The target is an HTH lysR-type domain-containing protein from Streptomyces.

Target sequence: MELRQLTCFVTVAEELHFGRAAKRLHVVQPAVSQQVRNLERSLKVTLFERSTREVLLTEAGKELLPLARAVLRSVKMAEIVAARHTAQARTMPRTGGSPESLGRGE

Starting nanobody, numbered sequentially along the chain: QVQLVESGGGLVQPGGSLRLSCVDSRSSFSGKDKNWYRQAPGKERELVAALLFYGDTYYADSVKGRFTISRDNAKNTVYLQMRDLKPEDTAVYYCNLRDGLGGRDTPWGQGTQVTVSS

Co-folded model of the target and the binder:
Amino acid sequence: MELRQLTCFVTVAEELHFGRAAKRLHVVQPAVSQQVRNLERSLKVTLFERSTREVLLTEAGKELLPLARAVLRSVKMAEIVAARHTAQARTMPRTGGSPESLGRGE
Amino acid sequence: QVQLVESGGGLVQPGGSLRLSCVDSRSSFSGKDKNWYRQAPGKERELVAALLFYGDTYYADSVKGRFTISRDNAKNTVYLQMRDLKPEDTAVYYCNLRDGLGGRDTPWGQGTQVTVSS
């Protein structure tokens, strides 16, 4: 189970649409779909019901969603704690070039 | 190089209110964590508030109950509503967006000055 998989799961759960989730994350839709399938495979559970007309959370998906959000919040809190202890967090960040972009929807 | 545009700062008396705005024209706005930082002269830049891409919020202890972060995805805008302002809130305020999939942060803009004078 990976943080990227949880991010994709939460985004699809909010959009109920893989294409909109991919746009929101600035990646191509197959990437989001694959991350969700990898999460489902890792947990041995189906999280979404898909049809030609709609995407819905399963009961397992509804139960996982608040837990996935809690994990992502804890990651943010860990990053905040770490930032307080680095020399770079104690000074104004330098104006820099763009870091290399990951794929994004839209 | 794309920069975020912060606005809404100004001079205000203690106890006053301001609403800061930050506009990002990029289409991935809704999928990013939105952050407000501030930096006072001679001090380190500190995170003041964050709005995580799925809607959860964080506030520094010094501003809890007084500041509220929000967003308008249609306008690609994040807001910081500041109430009950104090002299220690005097700083340049910067917004920053961070991709939850390990993408890049936006470059820092010029910020917006907030001055609270007693």

All structures and binding effects here are computed, and none has been measured.

It seems that Y58W, placed in the starting nanobody, is inconsequential for predicted binding. The binder's Y58, in CDR2, lies against the target's M77 and I80, and tryptophan covers the same two hydrophobic side chains in a shifted pose. The larger ring finds no new partner, so the starting design remains the template, the best so far and the one we keep changing.

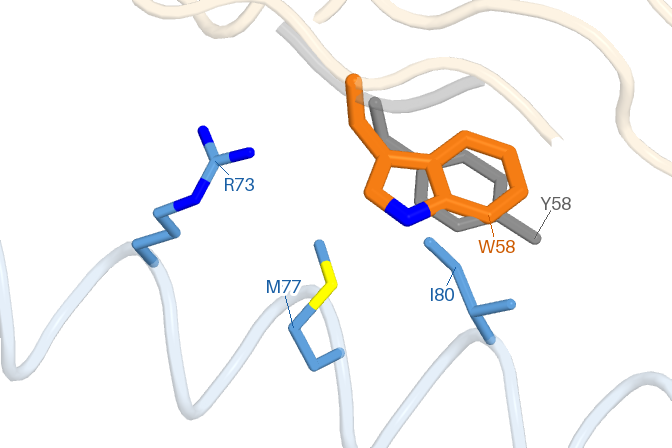
Y58W beside target R73, M77 and I80, with the old side chain in gray, the new one in orange and target residues in blue. Throughout, dashed lines are the polar contacts of just the one model drawn; the text goes by what most predictions agree on, which may be fewer bonds.

Here's what T57V does to this binder: it lowers predicted affinity. T57, also in CDR2, hydrogen-bonds through its backbone to the target's R73, which valine could in principle do too. The variant cannot be placed reliably on the target, so the contacts leave the loss unexplained. Threonine stays.

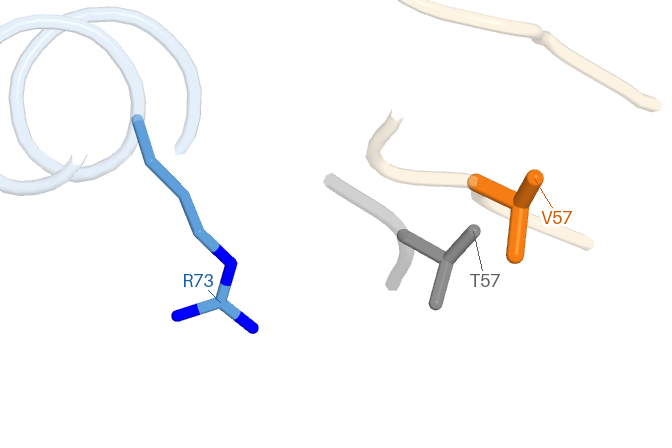
T57V beside target R73.

Relative to the template, D56L is expected to make a poorer binder. D56 in CDR2 rests against the target's R73 and forms a salt bridge with it. Leucine is similar in size but uncharged, so losing that pairing is the likely cost, though there is no dependable pose to check. We keep aspartate.

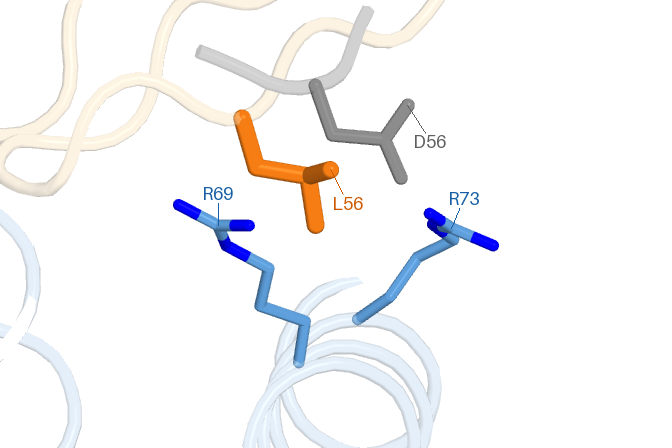
D56L near target R69 and R73.

With the template as the baseline, Y58H lowers computed affinity, and it is set aside. Its pose is uncertain. Since tyrosine and tryptophan both serve here, I suspect that histidine is too small and polar to cover the target's M77 and I80.

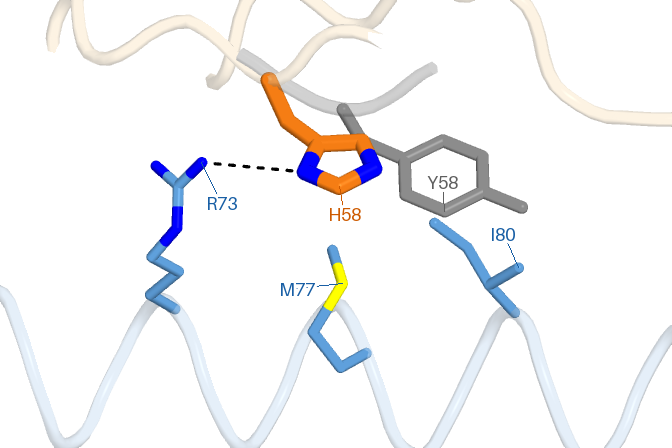
Y58H near target R73, M77 and I80.

D56Y is predicted to weaken binding. Again the salt bridge to the target's R73 is given up, and again no convincing pose emerges. With both an aliphatic and an aromatic replacement rejected, the negative charge is probably what makes D56 useful.

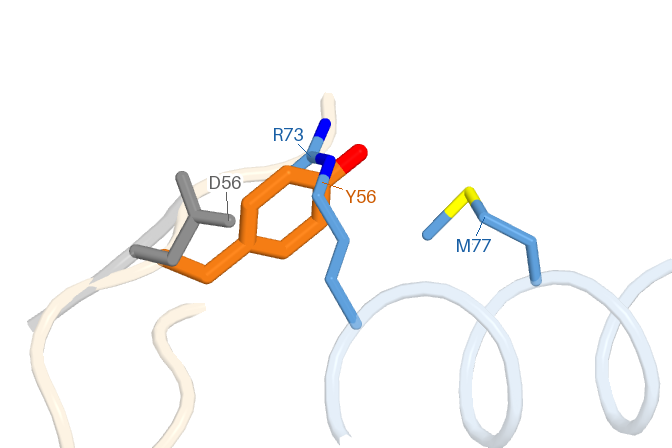
D56Y, laid onto the earlier design's pose, near target R73 and M77.

It seems that F53Y, placed in the template, is unfavorable to modelled binding. The ring of F53, in CDR2, sits against the target's T7, V10 and L72, while its backbone hydrogen-bonds to target R24. An added hydroxyl may be crowded or left without a partner on that largely nonpolar patch, although the variant's placement is too doubtful to tell. Phenylalanine stays.

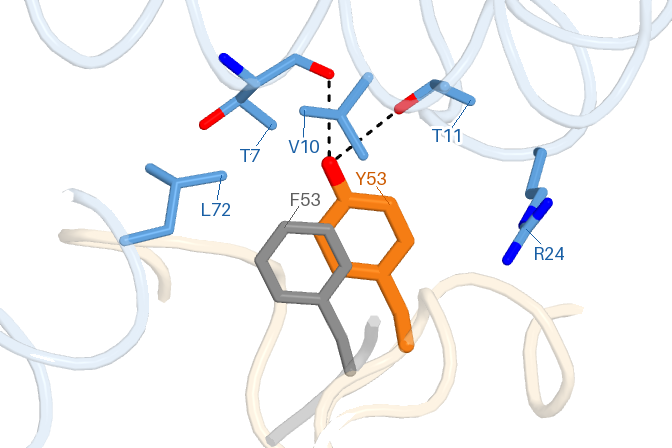
F53Y among target T7, V10, T11, R24 and L72.

Here's what D33E does to this binder: it leaves predicted affinity about the same. D33 in CDR1 only grazes the target's K76, whereas the longer glutamate reaches it and forms a salt bridge. But the pose shifts, and the binder's R98 ends up near that same lysine. The attraction and repulsion may cancel, and the change is not adopted.

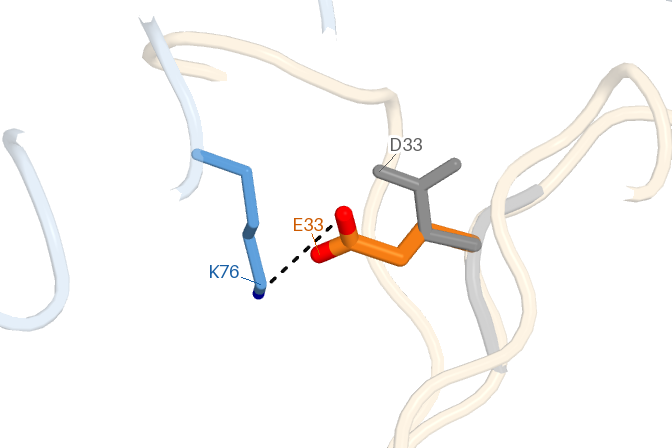
D33E beside target K76, with the old binder laid onto the new pose.

Relative to the template, G103E gives a roughly equivalent binder in the prediction. G103 in CDR3 has no lasting contact with the target, so there is little to lose directly. The variant's pose is unreliable, however, which makes this weak evidence of tolerance. We retain glycine.

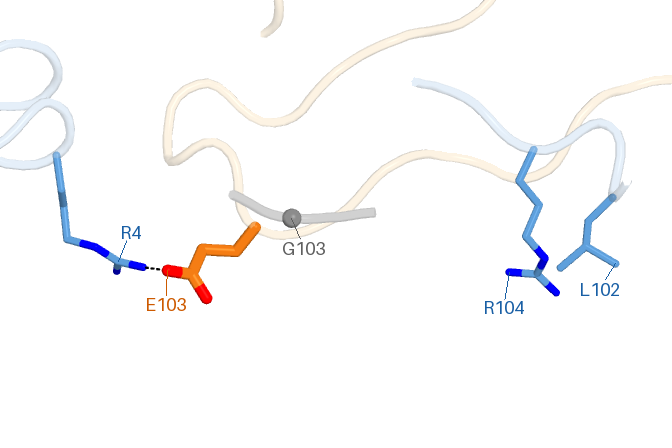
G103E near target R4, L102 and R104.

With the template as the baseline, G102T raises predicted affinity by a large margin. Neither glycine nor threonine at this CDR3 position touches the target consistently, so its contacts do not explain the gain. The pose does shift, and a β-branched residue allows far fewer backbone conformations than glycine, so it may steady the loop. This design becomes the template.

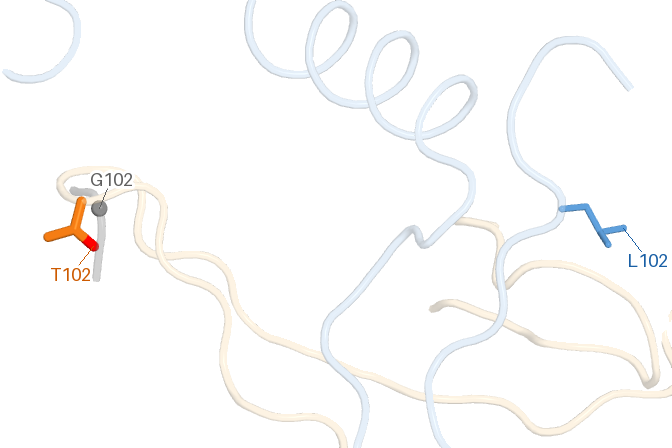
The binder's G102T near the target's L102.

G100R greatly improves computed binding. Glycine at this CDR3 position just brushes the target's T7. Arginine packs against that threonine and extends to a salt bridge with target E79. It also comes close to the positive charge of target K76, but the new contacts apparently outweigh that repulsion. The template now carries G102T+G100R.

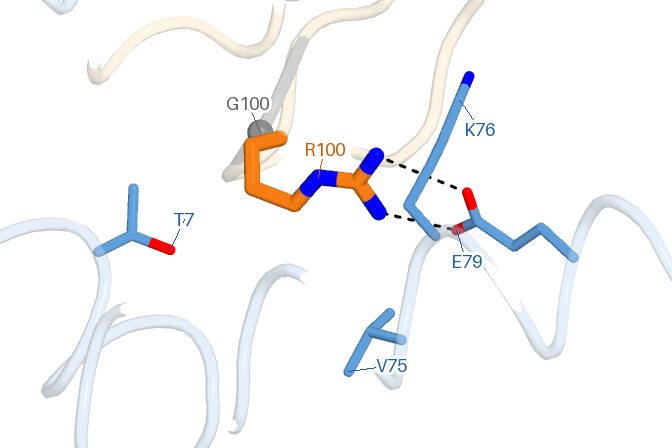
G100R among target T7, V75, K76 and E79.

It seems that R98D, placed in this template, is unfavorable to predicted binding. R98 in CDR3 lies against the target's E79 and pairs with its charge. Aspartate, in a shifted pose, pairs with target K76 instead, but it also puts a negative charge next to E79. That repulsion and the lost packing plausibly cost more than the new bridge returns, so R98 stays.

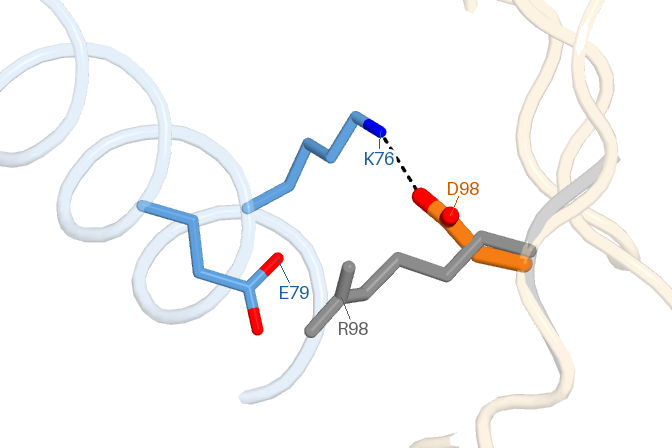
R98D near target K76 and E79.

Here's what S30F+G31F+R100G does to this binder: it sharply lowers predicted affinity. In CDR1, S30 makes a backbone hydrogen bond to the target's R24, and G31 lightly touches target R24 and L25. Two bulky rings could crowd that approach, while reverting position 100 removes a salt bridge to target E79. With three changes and no trustworthy pose, we cannot apportion the loss, and none is kept.

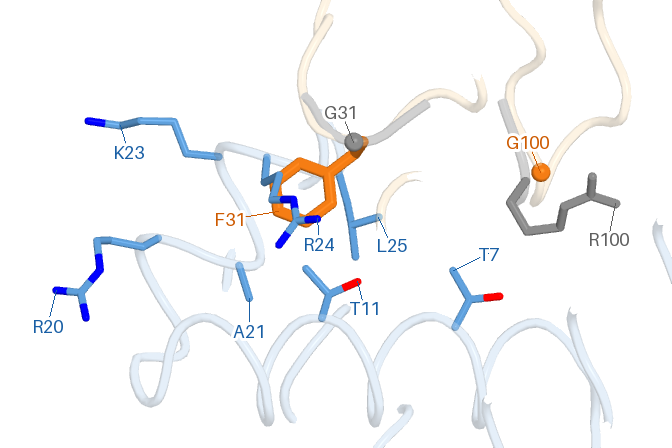
G31F and R100G, laid onto the earlier design's pose, near target residues including T7, T11, R24 and L25.

Relative to the template, Y54F+T57V+L101Y is modelled as an equivalent binder, and it is not carried forward. In CDR2, F54 keeps the tyrosine's packing on the target's V10, R69 and L72 but loses its hydrogen bonds to the backbone of target R69 and R73. The binder's D56 also stops packing against R73. V57 preserves the backbone bond to R73, so the earlier penalty for valine may depend on context. In CDR3, Y101 trades the leucine's contacts with target T7 and L25 for C8 and V27, while staying on target R4 and adding a backbone hydrogen bond to it. Gains and losses could be masking each other.

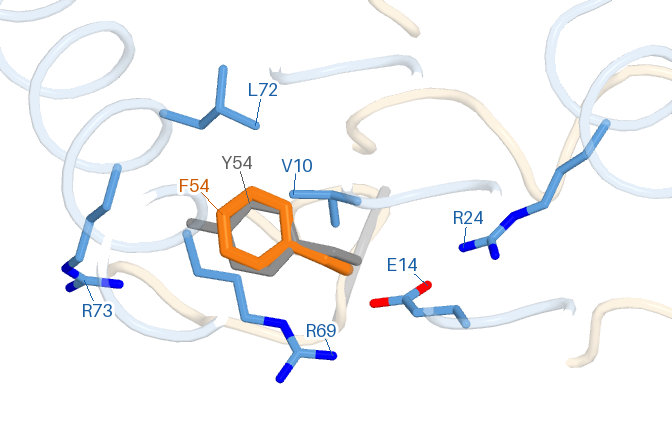
Y54F among target V10, E14, R24, R69, L72 and R73.

With the template as the baseline, L101Y alone keeps predicted affinity about level. The pose shifts and the tyrosine makes the same exchange, leaving the target's T7 and L25 for C8 and V27 and hydrogen-bonding through its backbone to target R4. One set of contacts appears about as good as the other, so leucine remains.

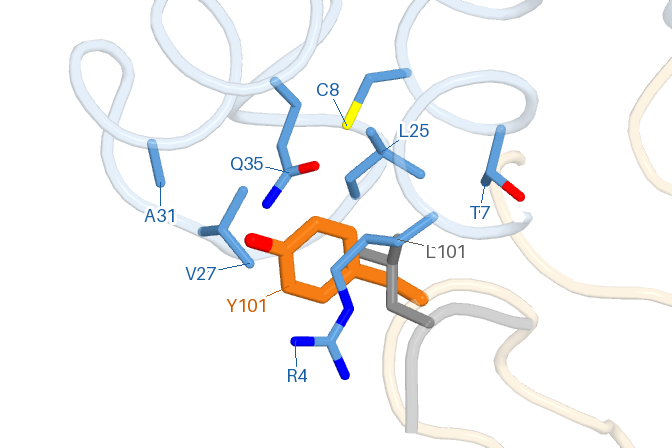
L101Y among target residues including R4, T7, C8, L25 and V27.

S28G has no appreciable effect on computed binding. S28 in CDR1 rests on the target's H26, while glycine only skims H26 and target R24. Nearby, the binder's G31 regains a backbone-to-backbone hydrogen bond with R24 that it had in the starting design, which may compensate. The template is unchanged.

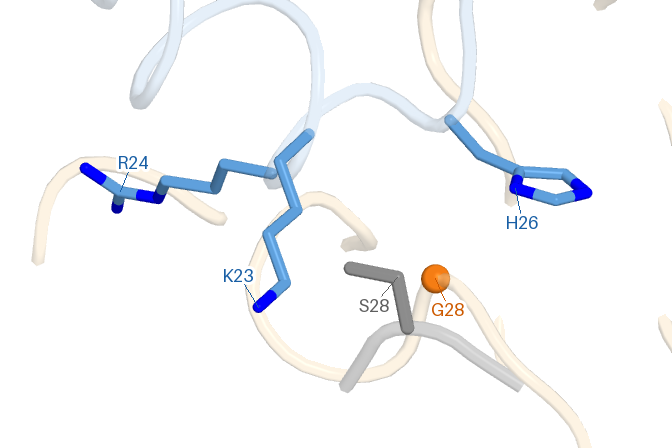
S28G near target K23, R24 and H26.

It seems that F53L, placed in the template, is strongly unfavorable to predicted binding. Leucine keeps the backbone bond to the target's R24, but the pose shifts and it packs against target L25, abandoning T7, V10 and L72. The binder's G31 recovers its bond to R24 here too, without rescuing the design. Taken with F53Y, this suggests that the patch needs a flat ring with no polar tip, and F53 stays.

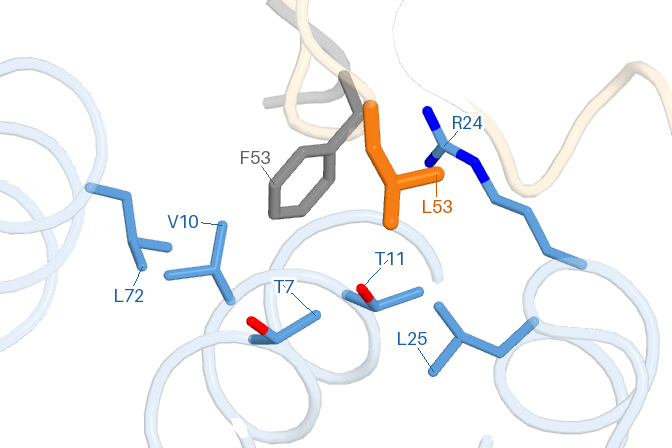
F53L among target T7, V10, T11, R24, L25 and L72.

Here's what G31L does to this binder: it lowers expected affinity substantially. Leucine turns the glycine's glancing contact with the target's R24 and L25 into real packing, but the binder's neighboring S30 loses its backbone hydrogen bond to R24. A side chain here probably pushes CDR1 out of position or strains a backbone shape that suits glycine. That would also fit the design containing G31F, and we keep G31.

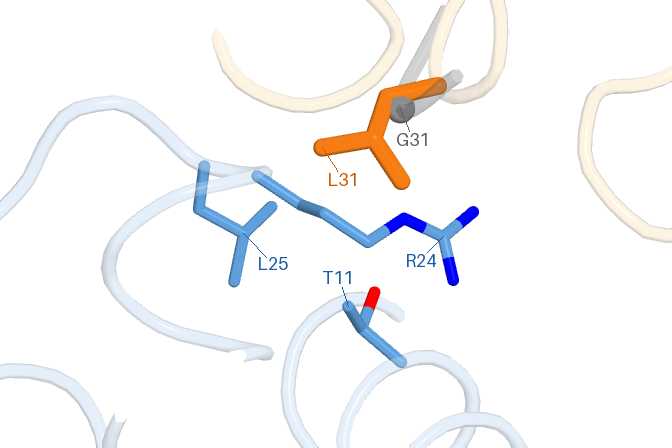
G31L near target T11, R24 and L25.

Relative to the template, Y54F+R98Y+D105P is predicted to make a better binder. F54 again holds the target's V10, R69 and L72 without the hydroxyl's hydrogen bonds, and the binder's D56 again loses its packing on target R73. Y98 gives up the salt bridge to target E79 and hardly reaches that residue, while position 105 in CDR3 makes no consistent contact as either aspartate or proline. These contacts do not account for the gain. Proline might stiffen the loop, or removing R98 might ease the buildup of positive charge around the binder's R100 and the target's K76, but no single change can be credited. All three are carried forward.

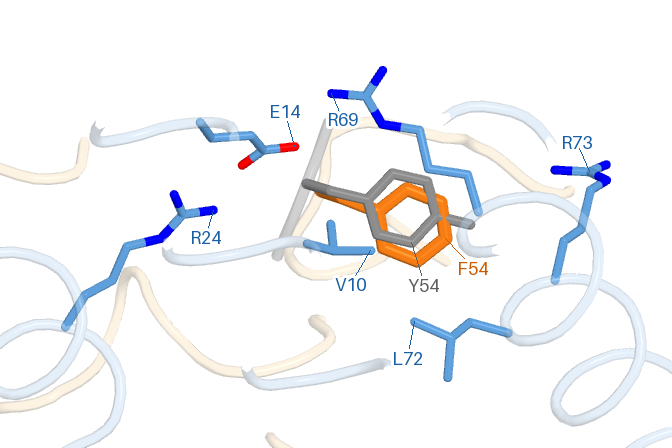
Y54F among target V10, E14, R24, R69, L72 and R73.

That design is the best overall, carrying Y54F+R98Y+G100R+G102T+D105P. It is predicted to bind far better than the starting nanobody, and its interface is modelled with confidence.

Final sequence: QVQLVESGGGLVQPGGSLRLSCVDSRSSFSGKDKNWYRQAPGKERELVAALLFFGDTYYADSVKGRFTISRDNAKNTVYLQMRDLKPEDTAVYYCNLYDRLTGRPTPWGQGTQVTVSS

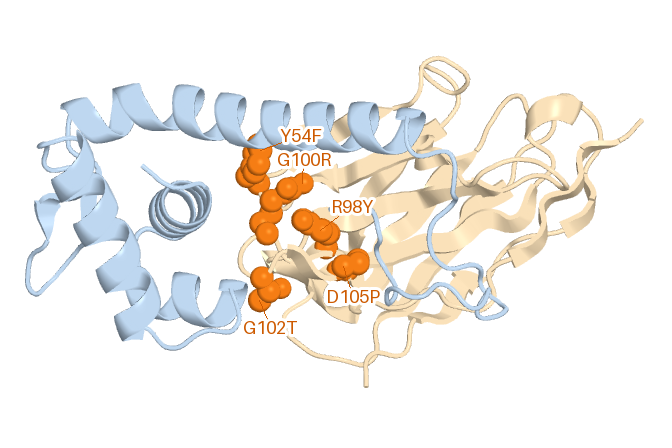
The whole final complex, with the target in pale blue, the binder in pale orange and side chains that differ from the start as orange spheres.

The predictions favor a binder that lays CDR2 across the target's helices. They call for phenylalanine at binder position 53, on target T7, V10 and L72, and an aromatic ring at 54, on target V10, R69 and L72, where the hydroxyl appears dispensable. Position 56 should be acidic to pair with target R73, which the backbone at 57 also holds, with threonine the safer choice there. Position 58 needs a large aromatic, tyrosine or tryptophan, over target M77 and I80. The binder's N35, L47 and L52 add contacts with target K76, I80 and R73, though they were never varied.

In CDR3, the predictions favor arginine at 100 reaching to target E79, leucine or tyrosine at 101 beside target R4, and threonine over glycine at 102, even without direct contact. Tyrosine at 98 and proline at 105 are supported only as a set with F54. They argue against leucine or tyrosine at 53, removing the charge at 56, histidine at 58, aspartate at 98 beside target E79, and bulk at 31, where glycine seems to let the CDR1 backbone approach target R24.